Scientist: The target is a copper amine oxidase-like N-terminal domain-containing protein from a bioreactor metagenome, possibly one domain of it: MLKRKIIITIGATTMTAGTDTVTLDAPAYINADSYTMLPVRAIAESFGATVTWDAASKTVTVLSGQRIISMTIGSKTMYINGTPVAMNTAAAITSDRTFLPVRDLANALGISAINWTEASGTVTLN

The starting antibody Fv, numbered sequentially along each chain, is: VH: QVQLQQSGAELARPGASVKLSCKASGYTFTKYWMSWVKQRTGQGLEWIGENNAKTGIAYHNEKFRGKATLTADKSSSTAYVQLSSLTSEDSAVYFCARNTKEVMFIYWGQGTLVTVSA VL: DVLMTQTPLSLPVSLGDQASISCRSSQSLLNFNGNNNLEWYLQKPGQSPKLLIYKGSNRASGVPDRFSGSGSGTDFTLKISRVEAEDLGVYYCFQYFQPSLTFGGGTKLEIK

Backbone model:
């Protein structure tokens, strides 16, 4: 997996991935339960992961290095290499894109550093 | 027996809106997603989008965002697509179709013809 | 977007012939679980489409065994071992692996 610094601000139409500017199809947001929700594909692909979507089962699968992560829309359980991992809020579709809470997406991708800047509504992932 | 019964043909003028219905029976309406598929006369199939009546979540083909609004009424087990700002390019047959966890379009409605003419 | 290219656009046959229809995607449709997220549909004149094949190679319930789907990744084939009159119509492949979900352009199976 690529080592990159991701900077993404709530509501913004772009994010920073290392030195690259990435256009977002759907911005990060805060859901009704107050979790910060990040766009799965944009974040995962910025780390060099491969993302697939099975629209019949509503399941997103991410291959990141040796990790195979799966999540189903509306479920609070994701699977990392077949092992269930509980989430506090469900995987969701918003603006026709899949979203996960920031903590669970970071765990799925093996990202250990998460920083939140409240004044600007900005998440930094390393 | 699963049935998807669609509303009758529509004739509309450019700039108007129409709302098409698809009444489901023979299964638990909220358990599955309903898709809508467009077919212009003599042309191929286009997926418009789908929604789930239990959650209200919708998922669109980006081409149809703003054109098509997908809704559902749980009490009548009816899915709807509303087409706005009609043009002649919206003249088509519109199908509803239900998924399973393995198949996108296992059951189909009979189609509704929409004709947009000046 | 994933482009779905079907060939040929029109396939004239005699009854009893073998028919072969190609569908090529611009990206792999092979899921990590080993399934291909590709379906084949037949639309007879004046009718709604009907599912023939799902996950690239599985026949749907009630579909005769003269229909077979094969291929993986980017290249898929639908074969009809002996064409019957009821098989005439337009065949569509459909991918549901990547947004936006797309049909192929169709292949019309018709009598010579």
């Amino acid at each position: 997996m690529l080592k990159r610094k991701i900077i993404i601000t709530i509501g913004a139409t772009t994010m920073t991935a290392g030195t690259d500017t990435v256009t977002l199809d759907a911005p990060a947001y805060i859901n009704a339960d107050s979790y910060t929700m990040l766009p799965v594909r944009a974040i995962a692909e910025s780390f060099g992961a491969t993302v697939t979507w099975d629209a019949a089962s509503k399941t997103v699968t991410v291959l990141s290095g040796q990790r195979i992560i799966s999540m189903t829309i509306g479920s609070k359980t994701m699977y990392i290499n077949g092992t269930p991992v509980a989430m506090n809020t469900a995987a969701a579709i918003t603006s026709d894109r899949t979203f996960l809470p920031v903590r669970d997406l970071a765990n799925a991708l093996g990202i250990s550093a998460i920083n939140w800047t409240e004044a600007s509504g900005t998440v930094t992932l390393n | 027996q699963v049935q998807l019964q669609q509303s009758g043909a529509e004739l509309a003028r450019p700039g108007a809106s129409v709302k098409l219905s698809c009444k489901a029976s023979g299964y638990t309406f909220t358990k599955y997603w309903m898709s809508w598929v467009k077919q212009r006369t003599g042309q191929g199939l286009e997926w418009i989008g789908e929604n789930n009546a239990k959650t209200g979540i919708a998922y669109h083909n980006e081409k149809f965002r703003g054109k098509a609004t997908l809704t559902a009424d749980k009490s009548s087990s009816t899915a709807y697509v509303q087409l706005s700002s009609l043009t002649s390019e919206d003249s088509a047959v519109y199908f509803c179709a239900r998924n399973t966890k393995e198949v996108m379009f296992i059951y189909w409605g009979q189609g509704t013809l929409v004709t947009v003419s000046a | 977007d994933v482009l779905m290219t079907q060939t040929p656009l029109s396939l004239p046959v005699s009854l009893g012939d073998q028919a072969s229809i190609s569908c090529r995607s611009s990206q792999s449709l092979l899921n990590f679980n080993g399934n291909n997220n590709l379906e084949w549909y037949l639309q007879k004149p004046g009718q709604s489409p009907k599912l023939l094949i799902y996950k690239g190679s599985n026949r749907a319930s009630g579909v005769p065994d003269r229909f077979s789907g094969s291929g993986s990744g980017t290249d898929f084939t639908l074969k009809i071992s002996r064409v019957e009159a009821e098989d005439l119509g337009v065949y569509y492949c459909f991918q549901y692996f990547q947004p936006s979900l797309t049909f192929g352009g169709g292949t019309k199976l018709e009598i010579k």

All structures and outcomes here come from computation, with no measured affinities behind them.

What happens with VL N31S+F32Y+N37M, all in CDR-L1?

Colleague: The predicted loss is large, and the candidate cannot be placed reliably. In the starting design, VL Phe32 rests against target Thr52, Thr61 and Leu63, while both asparagines graze the region around target Asp54. Tyrosine's hydroxyl may suit that patch poorly, but any of the mutations could be responsible.

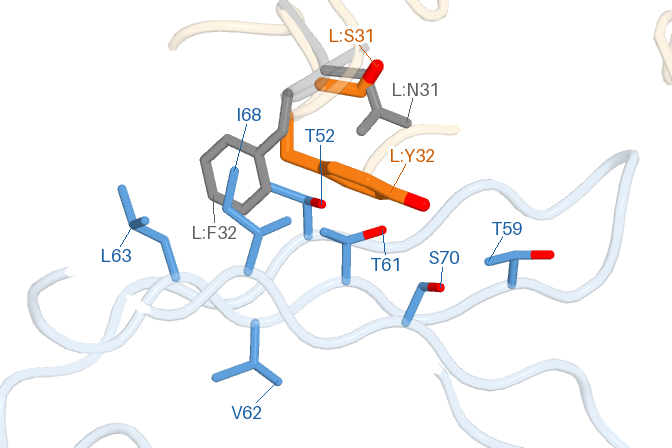
VL F32Y and N31S are overlaid on the earlier pose near target Thr52, Thr61 and Leu63, with old side chains gray, new ones orange and target residues blue. Throughout, dashed lines are the polar contacts of just the one model drawn; the text counts only contacts that most of the models share.

Scientist: And VL F97H, in CDR-L3?

Colleague: The modelled interface improves, making this the current lead. Like phenylalanine, histidine lies against target Thr52 and forms a backbone-to-backbone hydrogen bond with target Trp53. The new contact is elsewhere, a salt bridge from VL Lys55 to target Asp54, so the benefit may be indirect.

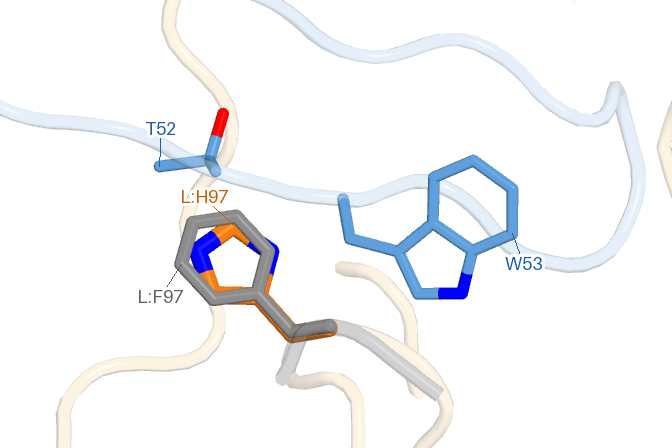
VL F97H is shown with target Thr52 and Trp53.

Scientist: What about VL H97K?

Colleague: The prediction is essentially unchanged, so histidine stays. Lysine keeps the same contacts with target Thr52 and Trp53, although the VL Lys55 salt bridge disappears. A main-chain hydrogen bond needs no particular side chain, which may explain the tolerance.

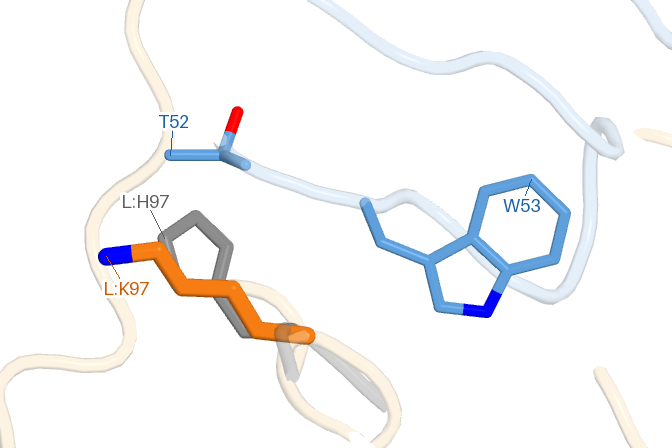
VL H97K appears beside target Thr52 and Trp53.

Scientist: How does VH W33F+N99V+V103L with VL H97I fare?

Colleague: It is expected to be a much weaker binder, with no dependable pose. In the current lead, VH Trp33 in CDR-H1 leans on target Lys58. In CDR-H3, VH Asn99 hydrogen-bonds to the backbone of target Ala56, which VH Val103 only brushes. A smaller ring and a lost amide could both hurt, but their effects cannot be separated from the other mutations.

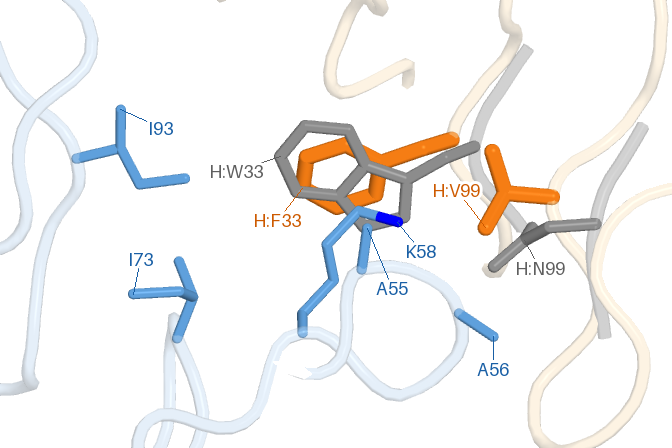
VH W33F and N99V are overlaid on the earlier pose near target Ala56 and Lys58.

Scientist: What comes of VH N52D+I57Q+E102D with VL H97F?

Colleague: A predicted gain, and it becomes the current lead. In CDR-H2, VH Ile57 rests on target Ile93, whereas glutamine reaches target Ala92 and hydrogen-bonds to the Ile93 backbone. That plausibly helps, though it is not isolated. VH 52 has no persistent contact, VH 102 still skims target Ala56, and VL 97 keeps its partners. The VL Lys55 salt bridge and the hydrogen bond from VH Tyr59 to target Trp53 both go.

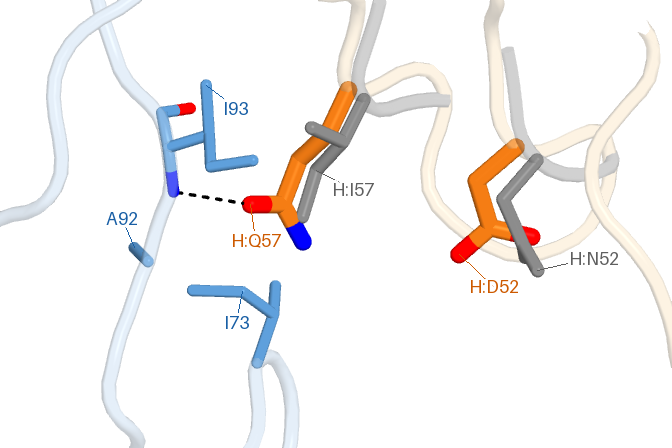
VH I57Q and N52D are shown with target Ile73, Ala92 and Ile93.

Scientist: And VH V103Y with VL Y96F?

Colleague: The modelled interface deteriorates sharply, leaving the pose uncertain. In the current lead, VL Tyr96 in CDR-L3 covers target Ala55 and Ala56 and pairs with the Ala55 backbone. Phenylalanine could in principle do both, so the bulky tyrosine at VH 103 may crowd Ala56, though the missing VL hydroxyl could also matter.

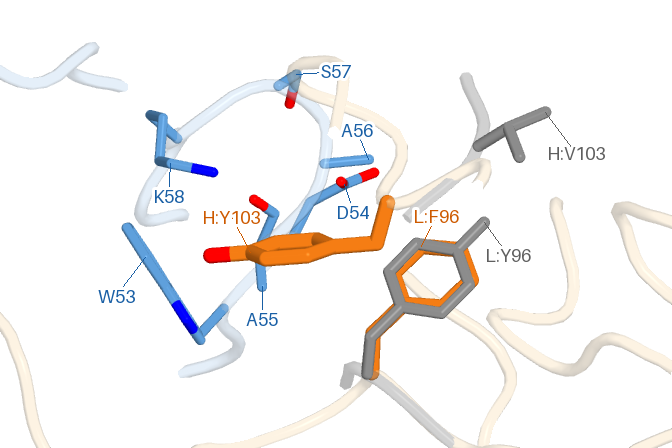
VL Y96F and VH V103Y are overlaid on the earlier pose along target Trp53 to Lys58.

Scientist: What does VH A58Y with VL Y96L+F97L+L101G do?

Colleague: It gives a predicted loss. Both new leucines preserve their predecessors' contacts, and VH 58 stays peripheral. Glycine, however, gives up the contact of VL Leu101 with target Ala55. Packing also fades between VH Tyr59, His60 and Met104 and target Trp53, Asp96 and Ala56, respectively, suggesting a looser fit overall.

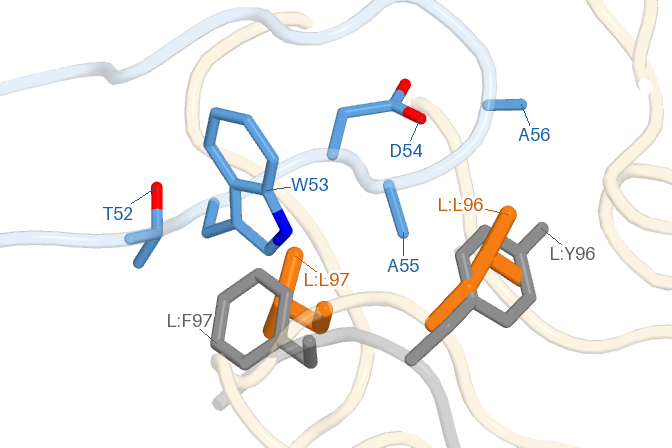
VL Y96L and F97L are shown along target Thr52 to Ala56.

Scientist: How about VH A58G with VL F97H?

Colleague: This candidate is expected to be a stronger binder and takes over as the current lead. Neither position changes its own contacts. Instead, VH Tyr59 gains packing with target Ile93, VH Glu62 forms a salt bridge with target Arg97, and VL Pro99 meets target Trp53. The loops may settle differently, and histidine's earlier gain on its own suggests it contributes.

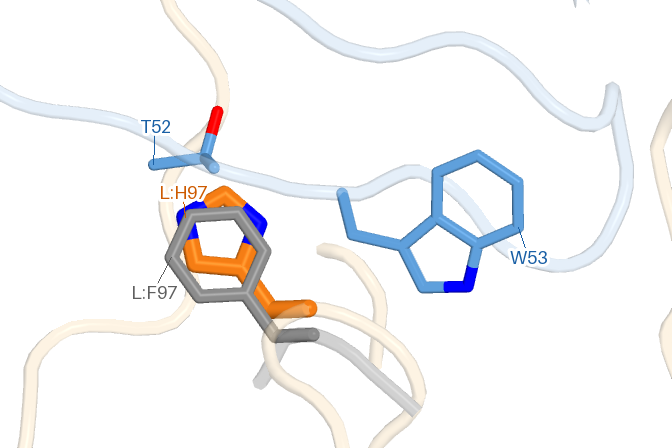
VL F97H is drawn with target Thr52 and Trp53.

Scientist: Does VH D102E with VL L101I change anything?

Colleague: The prediction holds level, and the current lead stays. Either acid only grazes target Ala56, and isoleucine has less contact with target Ala55 than leucine. The VH Glu62 salt bridge and a hydrogen bond from VL Gln98 to the target Val51 backbone go. So does the closeness of VH Arg65 to target Arg97, and relieving those like charges may compensate.

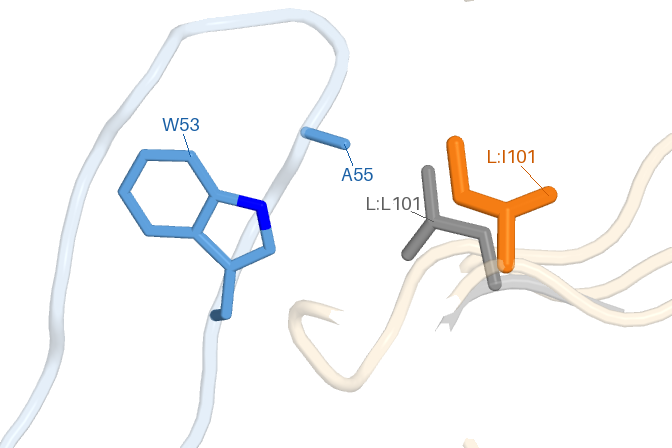
VL L101I is shown with target Trp53 and Ala55.

Scientist: And VH T100S, in CDR-H3?

Colleague: There is no appreciable predicted change, so threonine remains. Both small hydroxyl side chains sit at the fringe of target Ala56. Neighbouring VH Asn99 loses its hydrogen bond to that residue's backbone, which suggests the bond is not essential by itself.

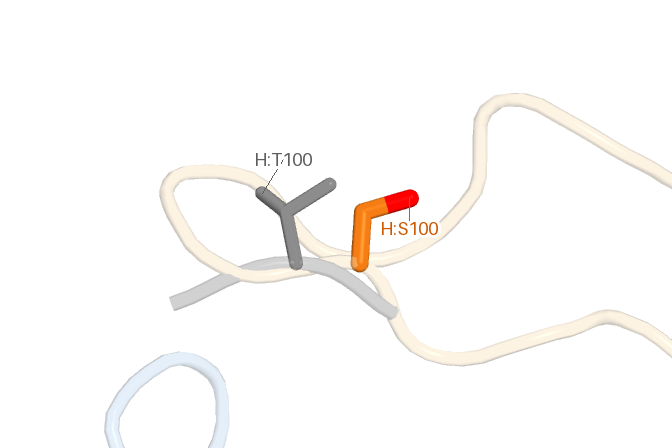
VH T100S is shown, with no target residue near enough to draw.

Scientist: What about VH G58E+Y59R, in CDR-H2?

Colleague: The candidate is expected to be a far weaker binder. VH Tyr59 spans target Trp53, Ile93, Asp96 and Arg97 and hydrogen-bonds to target Thr98, while arginine retains only Trp53. The VH Glu62 salt bridge goes too, though VL Phe32 picks up target Thr50. Losing the ring probably matters, but the peripheral glutamate might also be unwelcome near target Asp96.

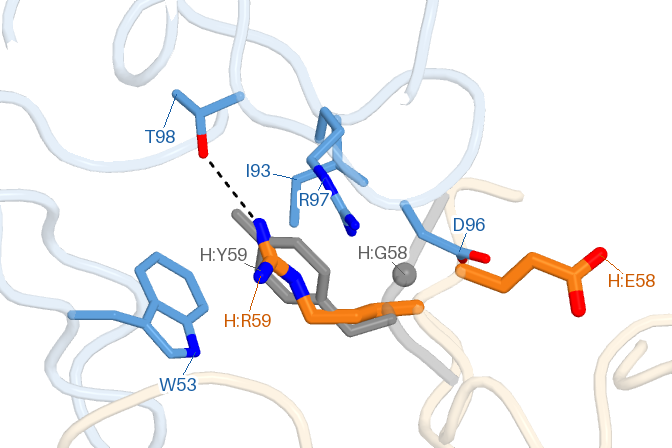
VH Y59R and G58E are shown with target Trp53, Ile93, Asp96 and Arg97.

Scientist: How does VH W33E with VL F32Y+N37R+Q98V turn out?

Colleague: It brings a large predicted loss, and no trustworthy pose emerges. In the current lead, VH Trp33 contacts target Lys58, Ile73 and Ile93, a largely nonpolar surface that glutamate would cover poorly. Valine cannot replace the polar side chain of VL Gln98, which hydrogen-bonds to target Arg41 and the Val51 backbone. VL 32 and 37 also grow, so the cause is unresolved.

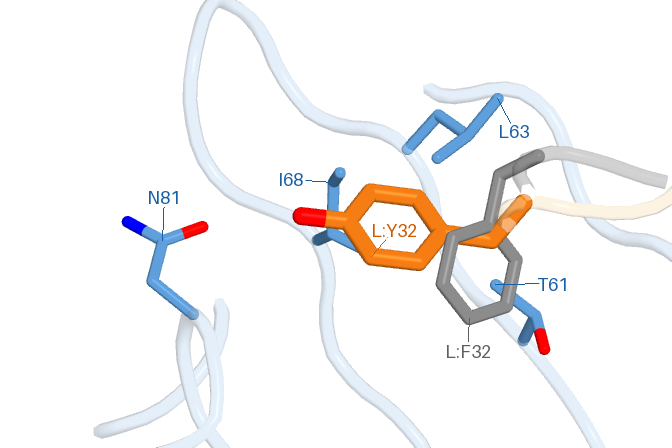
VL F32Y is overlaid on the earlier pose near target Thr61, Leu63 and Ile68.

Scientist: And VL F32L+N37E+Y96F+L101W?

Colleague: The modelled interface deteriorates badly, with no settled placement. In the current lead, VL Phe32 touches target Thr61 and Ile68, and leucine would keep that contact nonpolar. Glutamate at VL 37 could repel target Asp54, and tryptophan at VL 101 could crowd target Ala55. These are only inferences, especially with VL Tyr96 changing too.

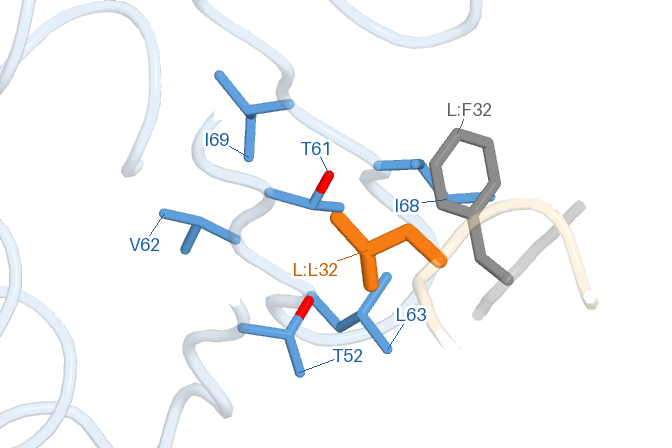
VL F32L is overlaid on the earlier pose near target Thr61, Leu63 and Ile68.

Scientist: What happens with VH Y59F and VL Y96H?

Colleague: Predicted binding is about the same, and the current lead is kept. Phenylalanine still covers target Trp53, Ile93 and Asp96 without the Thr98 hydrogen bond, suggesting the ring matters more than the hydroxyl. Histidine keeps the backbone pairing with target Ala55 and trades some packing for hydrogen bonds, including one to target Asp54. VL Asn37 gains a bond to the target Trp53 backbone, while target Arg97 loses both its salt bridge and its like-charged neighbour.

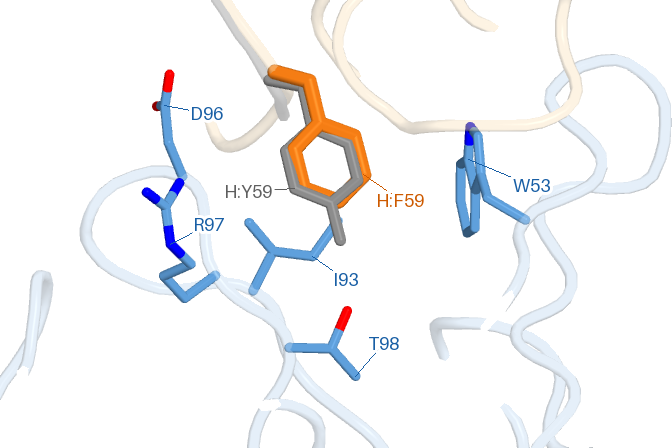
VH Y59F is shown with target Trp53, Ile93, Asp96 and Thr98.

Scientist: How about VH N99M+D102F+V103I with VL P99V?

Colleague: The predicted loss is severe, and the binding position is unresolved. The VH mutations add nonpolar bulk around target Ala56 and remove the amide that bonds to its backbone. VL Pro99 lies against target Trp53 in the current lead, and replacing it may loosen CDR-L3. No single cause is established.

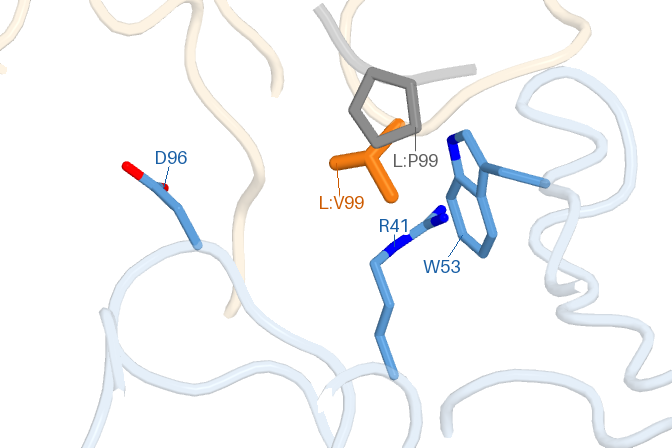
VL P99V is overlaid on the earlier pose near target Arg41, Trp53 and Asp96.

Scientist: And VH G58A with VL F32I+H97N?

Colleague: The modelled interface improves, and this becomes the current lead. Where VL Phe32 touches target Thr61 and Ile68, isoleucine also reaches Thr50, Val51, Thr52, Val62 and Leu63, and its backbone hydrogen-bonds to Thr52. VL Asn31 now bonds to target Thr52, and both it and VL Asn37 bond to the target Trp53 backbone. The branched side chain may let CDR-L1 sit closer, though it is not tested alone. VL Asn97 keeps the backbone pairing but gives up the Thr52 packing, VH 58 remains peripheral, and VH Trp33 loses target Ile73.

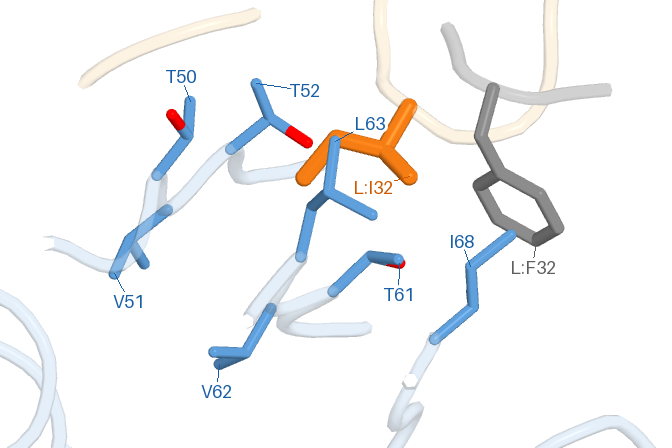
VL F32I is shown with target Thr50 to Thr52, Thr61 to Leu63 and Ile68.

Scientist: Which design is best overall?

Colleague: That last candidate, which carries VH N52D+I57Q+E102D and VL F32I+F97N relative to the start. It has a confidently modelled interface and is expected to be a much stronger binder than the starting design: VH: QVQLQQSGAELARPGASVKLSCKASGYTFTKYWMSWVKQRTGQGLEWIGENDAKTGQAYHNEKFRGKATLTADKSSSTAYVQLSSLTSEDSAVYFCARNTKDVMFIYWGQGTLVTVSA VL: DVLMTQTPLSLPVSLGDQASISCRSSQSLLNINGNNNLEWYLQKPGQSPKLLIYKGSNRASGVPDRFSGSGSGTDFTLKISRVEAEDLGVYYCFQYNQPSLTFGGGTKLEIK

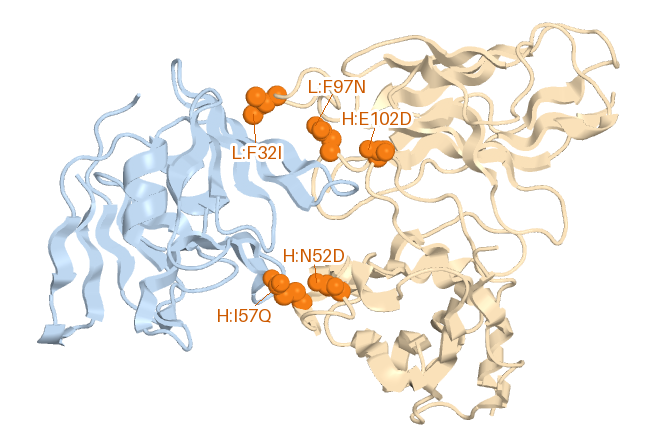
The final complex shows the target in pale blue and the binder in pale orange, with side chains that differ from the start as orange spheres.

Scientist: So what does this target want from a binder?

Colleague: The predictions favor a close fit along target Thr50 to Ala56, with hydrogen bonds to its exposed backbone. VL 96 and 97 pair through their main chains and accept several side chains. The best design adds polar amides at VL Asn31, Asn37 and Gln98, and a branched nonpolar residue at VL 32. VL Pro99 meets target Trp53, while VL Leu101 and VH Met104 cover target Ala55.

On the VH side, the predictions favor Trp33 against target Lys58 and Ile93, an aromatic ring at VH 59 over target Trp53, and Gln57 reaching the Ile93 backbone. Charges are matched, with VH Glu50 facing target Lys58, VH Arg65 facing target Asp96, and VL Lys55 facing target Asp54.

They disfavor candidates that add bulk around target Ala55 and Ala56, replace VH Trp33 or VL Asn37, or put arginine at VH 59. Those losses all come from combined mutations, so each is a caution rather than an isolated effect.